# A nanobody at the helical surface of CbtA

The target was the cytoskeleton-binding toxin CbtA of Escherichia coli: MKTLPVLPGQAASSRPSPVEIWQILLSRLLDQHYGLTLNDTPFADERVIEQHIEAGISLCDAVNFLVEKYALVRTDQPGFSACTRSQLINSIDILRARRATGLMTRDNYRTVNNITLGKYPEAK

The starting binder was a nanobody (VHH) of 116 residues: QLQLVESGGGLVQAGGSMRLSCAASGSSSVKVMGWHRQAPGKQRELVAAIMGSLYRYDDSVKGRFTISRDNTKNTVYLQMNSLKVEDTAVYYCARYTFSDPSNSYWGQGTQVTVSS

In silico complex, binder last:
Amino acid sequence: MKTLPVLPGQAASSRPSPVEIWQILLSRLLDQHYGLTLNDTPFADERVIEQHIEAGISLCDAVNFLVEKYALVRTDQPGFSACTRSQLINSIDILRARRATGLMTRDNYRTVNNITLGKYPEAK
Amino acid sequence: QLQLVESGGGLVQAGGSMRLSCAASGSSSVKVMGWHRQAPGKQRELVAAIMGSLYRYDDSVKGRFTISRDNTKNTVYLQMNSLKVEDTAVYYCARYTFSDPSNSYWGQGTQVTVSS
């Protein structure tokens, strides 16, 4: 068998699928803010992720539903104000997770933005 | 634009059952939906929510209330069993947008009264 270097035109790993984008970002958000893995949630199952993407559910809504369902507490906030601090994530948290995972490049910015906002695949 | 129309409220005896319905019209899909209730002099509180195949219930209604959805009718249901006088409230259907709470939609509410 010929020894082959990196094949030209094999760029599939540089363009993650919508499910892969959810897996990457959910894993980052759960770990960063709650100390959890994807496997600690129903989103370990790719079909659950697919159903949520097809339903047009934003990534922020998906995480915050879990926060409320499981009474999650953020672990990345030193010191708490008088017990009224929100445990939810916001759009800034999403943007930071995108930066940390390489999902803010000119090649993927628009696609990732649409998927995280629940606009994929309805944006034709 | 999205409209939420609740139905099914009324008067029921304690221990009885009642099903609330919330029909969504005007928008293509119901995404994250739920029910809240507000008793006189109290703050509006979550009762149940549904997102995809996931469910959440307030502890006070677990085992008695069931939220469900019929996507073919764009309708969300709340089945309320073993009703208590404490369940008396105006029940509101909601479509949530956690990423932009100002873009959440509420129904006008339906009165549920549980008599002893």

The site considered here was largely helical. On the target, Pro42, Phe43, Val48, Ile57 and Phe65 offered nonpolar surface, alongside polar Gln51, His52 and Asn64 and charged Asp61, Glu68 and Lys69. Residues are numbered sequentially along each chain, not by an antibody scheme. All structures and effects on binding described below were computed, and none was measured in a laboratory.

## The CDR3 and CDR2 loops

The first candidate carried S99L in CDR3. Ser99 had no assignable partners, because the starting binder could not be placed reliably on the target. The edit was predicted to weaken binding. The placement remained uncertain with leucine, so contacts offered no explanation, and the starting design stayed as the current lead.

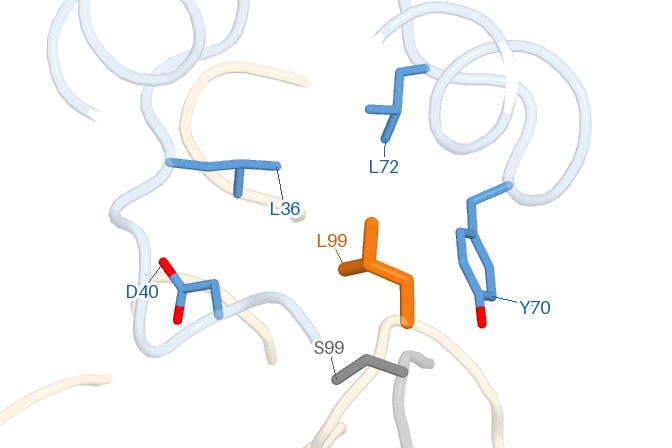
S99L near target Leu36, Asp40, Tyr70 and Leu72, with the old side chain in gray, the new one in orange and target residues in blue. Dashes in these pictures mark polar contacts in a single prediction; the text goes by what most predictions agree on, which may be fewer bonds.

Y55T/R56D changed neighbouring CDR2 residues, Tyr55 and Arg56, which likewise had no defined partners. The pair was predicted to boost binding and became the current lead. Binder Thr55 formed a backbone hydrogen bond to target Lys69, and Asp56 lay against the same lysine. Replacing a positive charge with a negative one may have relieved repulsion there, although the smaller residue at 55 could also have helped.

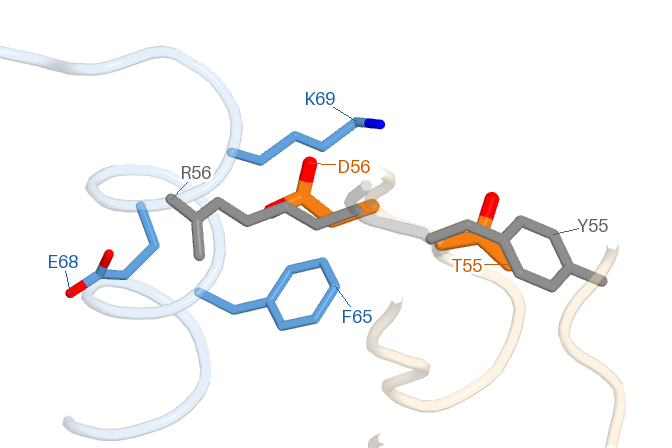
Y55T/R56D with target Phe65, Glu68 and Lys69.

## CDR1 and CDR2 around target His52 and Phe65

In K31W/A49K, the outgoing Lys31 of CDR1 had rested on target Gly56 and hydrogen-bonded to its backbone, while Ala49 of CDR2 had only grazed Phe65. The combination was predicted to be neutral and was not retained. Trp31 lay against target Gln51 and Ala55, and Lys49 met Phe65 and formed a salt bridge with Glu68. Elsewhere, binder Val32 moved from target Phe65 to Ile57, Thr97 and Ser99 gained contacts with Asp61, and Phe98 lost Asn64 and Glu68. The gains and losses may have cancelled.

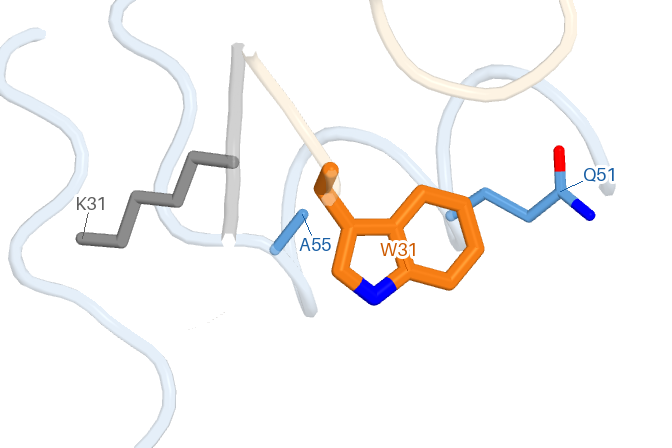
K31W with target Gln51 and Ala55.

The next candidate was S53P/D56N, both in CDR2. Ser53 had only brushed target Val48, Gln51 and His52, and Asp56 had leaned on Lys69. These edits were expected to enhance affinity, and both were carried forward. Pro53 settled against the residues that serine had skimmed, while Asn56 touched target Phe65 as well as Lys69. Proline's nonpolar ring and restricted backbone plausibly improved the fit of the loop, but its contribution was not isolated.

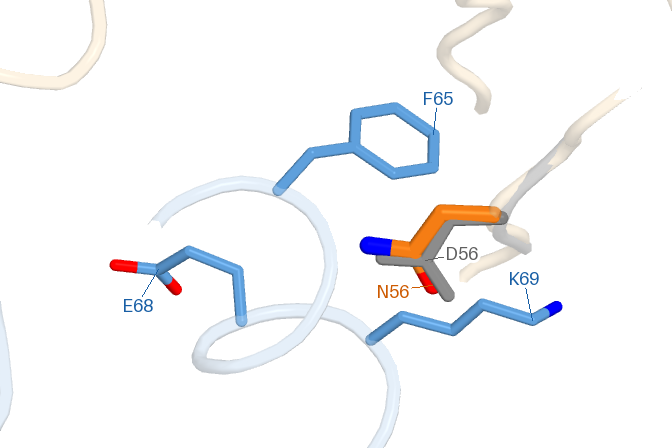
D56N with target Phe65, Glu68 and Lys69.

M51V/T97Y altered CDR2 Met51, which had nestled among target His52, Ile57, Ala62 and Phe65, and CDR3 Thr97, which had scarcely reached Asp61. The pair was predicted to be severely damaging and was discarded. The binder no longer had a dependable position on the target. Valine may have been too short to replace methionine, tyrosine may have been too bulky beside Asp61, or both.

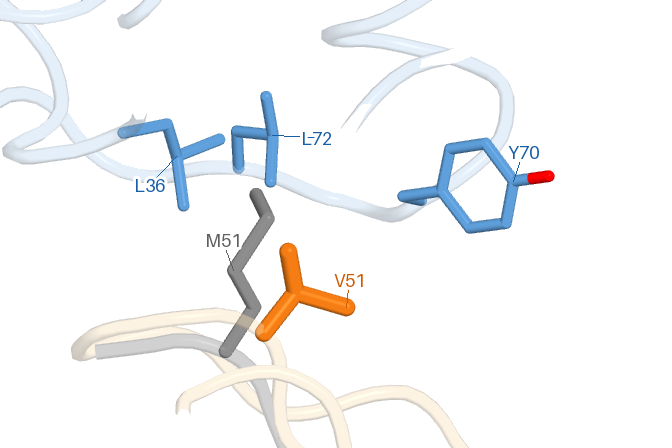
M51V with target Leu36, Tyr70 and Leu72.

L54M/N56D lay wholly within CDR2. Leu54 had contacted target Pro42, Phe43, His52 and Phe65, and Asn56 had contacted Phe65 and Lys69. This candidate was predicted to diminish binding, so the current lead stood. Asp56 kept the partners of asparagine, but Met54 retained only His52 and Phe65. Binder Lys31 also lost its hydrogen bond to target Gly56, and Phe98 exchanged packing against Phe65 for Asp61. Branched leucine may have filled the nonpolar patch better than flexible methionine, though an effect of the added charge could not be excluded.

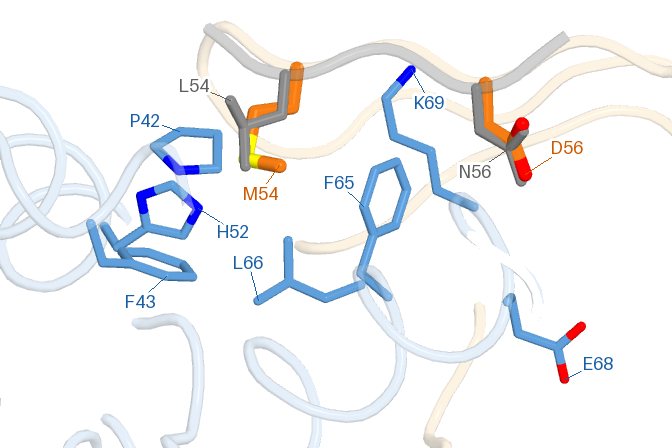
L54M/N56D with target residues including Pro42, Phe43, His52, Phe65 and Lys69.

## The surface around target Asp61

S99H replaced a CDR3 serine that had touched target Cys60 and hydrogen-bonded to Asp61 through both backbone and side chain. Histidine was predicted to be tolerated, with no clear gain, and serine was kept. His99 preserved those interactions, packed against Asp61 and added a hydrogen bond to target Ser58, while binder Phe98 shifted its packing from Phe65 to Asp61. An extra hydrogen bond may have been worth little because polar groups must give up bonds to water to form it.

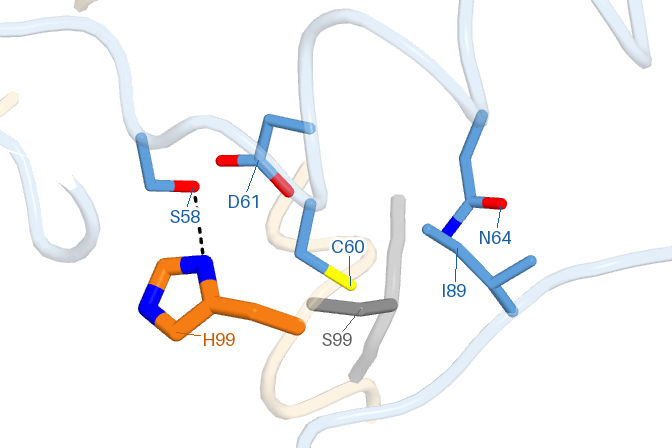
S99H with target Ser58, Cys60, Asp61, Asn64 and Ile89.

K31L/F98H combined edits in CDR1 and CDR3. Lys31 had engaged target Gly56, and Phe98 had lain against Phe65 and Glu68 while its backbone hydrogen-bonded to Asp61. The candidate was expected to reduce affinity sharply and was set aside. No reliable arrangement of the complex emerged. The smaller, more polar histidine may have been a poor substitute for the phenyl ring, but the loss of lysine could also have mattered.

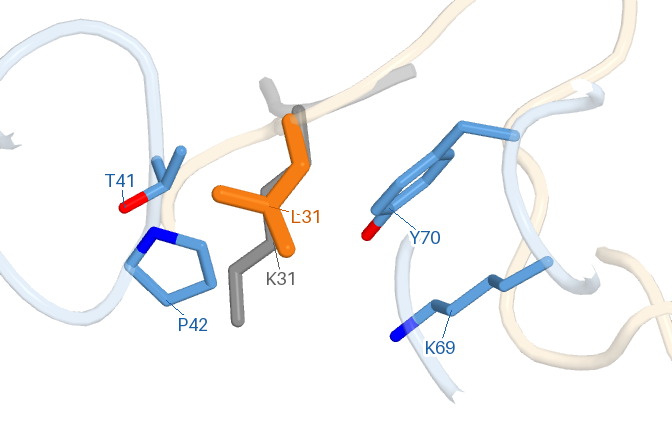
K31L with target Thr41, Pro42, Lys69 and Tyr70.

M51L changed only the CDR2 methionine that sat among target His52, Ile57, Ala62 and Phe65. It was predicted to strengthen binding greatly and became the current lead. Leu51 packed against target Ile57, Asp61 and Phe65, and binder Thr97 and Phe98 both gained packing against Asp61. Meanwhile, Lys31 lost its hold on target Gly56, and Ser99 lost its backbone hydrogen bond to Asp61. Leucine is similar in size to methionine but branched and less flexible, so a closer fit probably outweighed the lost polar contacts.

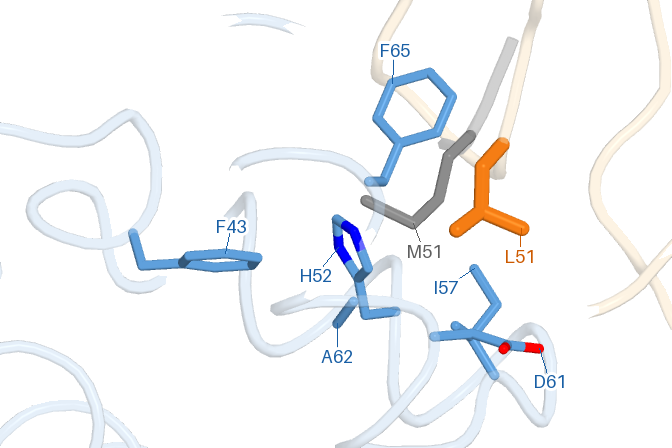
M51L with target Phe43, His52, Ile57, Asp61, Ala62 and Phe65.

## The target helix from Asp61 to Lys69

T55V/N56D involved the CDR2 threonine whose backbone bonded to target Lys69 and the asparagine that touched Phe65 and Lys69. The edits were predicted to be strongly deleterious and were not kept. Val55 and Asp56 reproduced the earlier contacts, so the local picture did not explain the result. In CDR3, however, Thr97 traded packing against target Asp61 for a hydrogen bond, and Phe98 lost both its packing and its backbone bond to that residue. Removing the threonine hydroxyl, adding a charge, or both may have altered how the binder was seated.

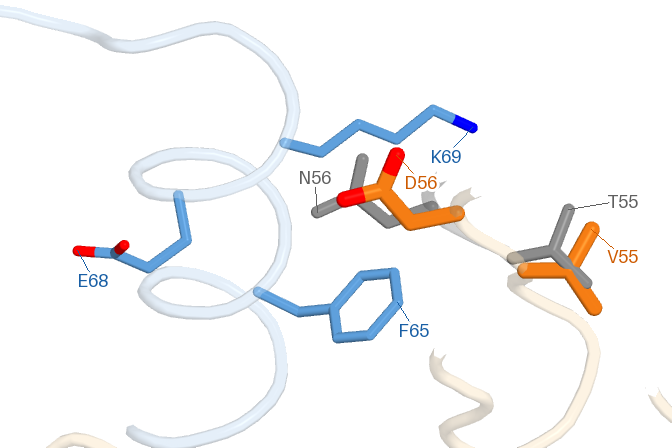
T55V/N56D with target Phe65, Glu68 and Lys69.

Before G52F/F98N, Gly52 of CDR2 had made only glancing contact with target Ile57. Phe98 had spread across target Asp61, Asn64, Phe65, Glu68 and Leu88, with a backbone hydrogen bond to Asp61. This candidate was predicted to weaken binding greatly, leaving the current lead in place. Its position on the target was unresolved. A large ring in place of glycine could have crowded or strained CDR2, and asparagine probably could not cover the surface that Phe98 had occupied.

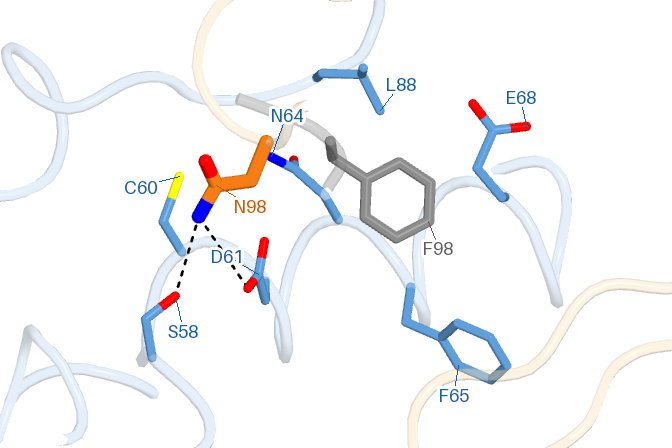
F98N with target residues including Asp61, Asn64, Phe65, Glu68 and Leu88.

## CDR1 and the neighbouring loops

V30S/V32I/N56D joined two CDR1 edits to one in CDR2. Val30 had lightly skirted target Ala55 and Ile57, Val32 had touched Phe65, and Asn56 had touched Phe65 and Lys69. The set was predicted to be slightly beneficial and became the current lead. Ser30 rested on target Gly56, while Ile32 and Asp56 kept their predecessors' partners. Binder Ser99 regained its backbone bond to target Asp61, and Phe98 lost its packing there. Serine may have suited the edge of the site, or isoleucine may have fitted Phe65 more fully, but the small gain could not be assigned to one edit.

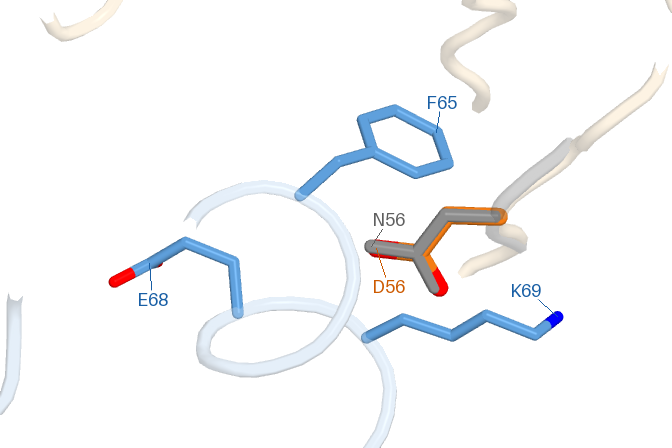
N56D with target Phe65, Glu68 and Lys69.

In S28I/T97S/F98Y, Ser28 of CDR1 had lacked a consistent partner, and Thr97 had packed against target Asp61. Phe98 had contacted Asn64, Phe65 and Glu68, with its backbone bonded to Asp61. The edits were predicted to be neutral and were not adopted. Ile28 found no lasting contact, Ser97 hydrogen-bonded to Asp61, and Tyr98 matched the interactions of phenylalanine. Binder Ile32 gained contact with target Asp61, and Ser99 gained Cys60 but lost its backbone bond to Asp61. Keeping a six-membered aromatic ring at 98 probably helped preserve the fit.

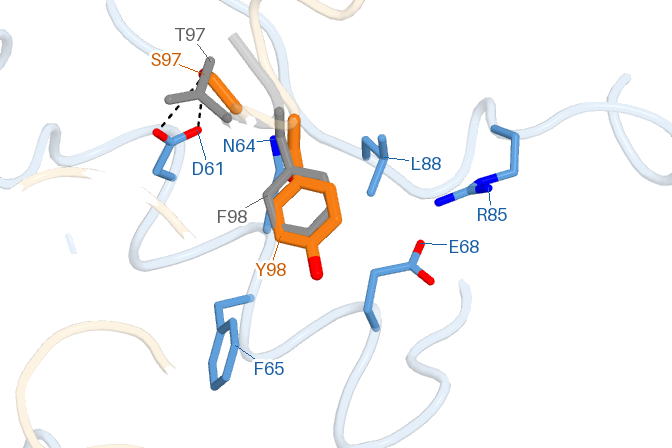
T97S/F98Y with target Asp61, Asn64, Phe65, Glu68, Arg85 and Leu88.

S29I/T55W enlarged Ser29 of CDR1, which had been in marginal contact with target Ala55 and Ile57, and Thr55 of CDR2, whose backbone had bonded to Lys69. The pair was expected to reduce affinity markedly and was dropped. The binder could not be positioned with any certainty. One or both larger side chains may have lacked room, although no contacts were available to confirm this.

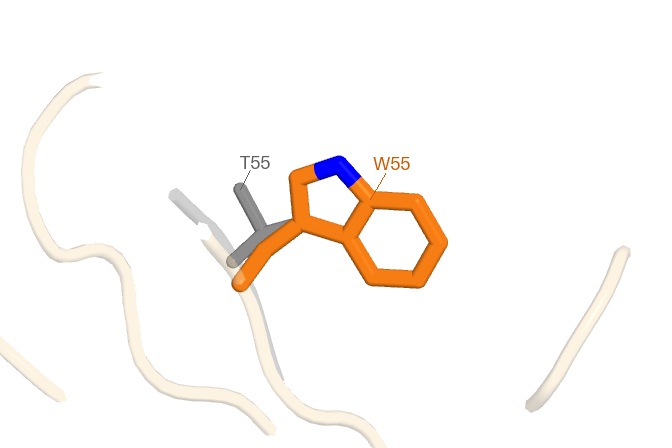
T55W, with no target residue near enough to be drawn.

L51F/T97Y placed aromatic rings where Leu51 had met target Ile57, Asp61 and Phe65 and where Thr97 had met Asp61. It was predicted to be highly damaging, and the current lead was unchanged. The modelled complex had no well-defined arrangement, possibly because of crowding near Asp61. Both candidates containing T97Y fared this way, which cast suspicion on tyrosine, but both had also altered position 51.

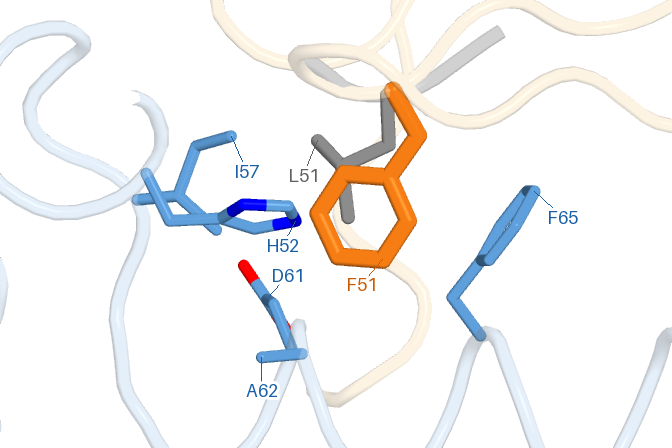
L51F with target His52, Ile57, Asp61, Ala62 and Phe65.

## The interface as a whole

The best design overall carried V30S/V32I/M51L/S53P/Y55T/R56D. It had a confidently modelled interface and was predicted to bind far more strongly than the starting nanobody.

Its sequence was: QLQLVESGGGLVQAGGSMRLSCAASGSSSSKIMGWHRQAPGKQRELVAAILGPLTDYDDSVKGRFTISRDNTKNTVYLQMNSLKVEDTAVYYCARYTFSDPSNSYWGQGTQVTVSS

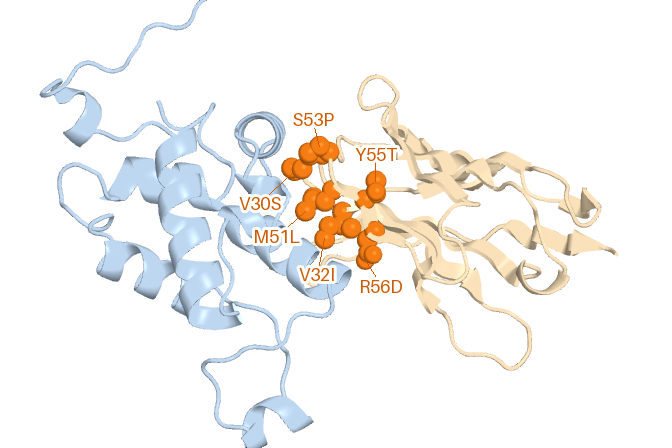
The whole final complex, with the target in pale blue, the binder in pale orange and the side chains that differ from the start as orange spheres.

The predictions favored a binder that surrounded target Phe65 with nonpolar side chains, here Ile32, Ala49, Leu51, Leu54 and Phe98. Leucine at 51 had the firmest support, as the only gain traced to a single edit. With less certainty, they favored proline at 53 against target Gln51 and His52, leucine at 54 reaching Pro42, and phenylalanine or tyrosine at 98. Around this core, they favored small polar residues at binder positions 30, 55 and 97, with backbone hydrogen bonds from 55 to target Lys69 and from 98 to Asp61. Serine or histidine served at 99, and aspartate and asparagine at 56 each appeared in improved designs.

The predictions disfavored leucine at 99, at least in the starting design. They also disfavored combinations that introduced bulky aromatics at 51, 52, 55 or 97, valine at 51 or 55, methionine at 54, or a smaller polar residue at 98, although none of those edits was examined alone.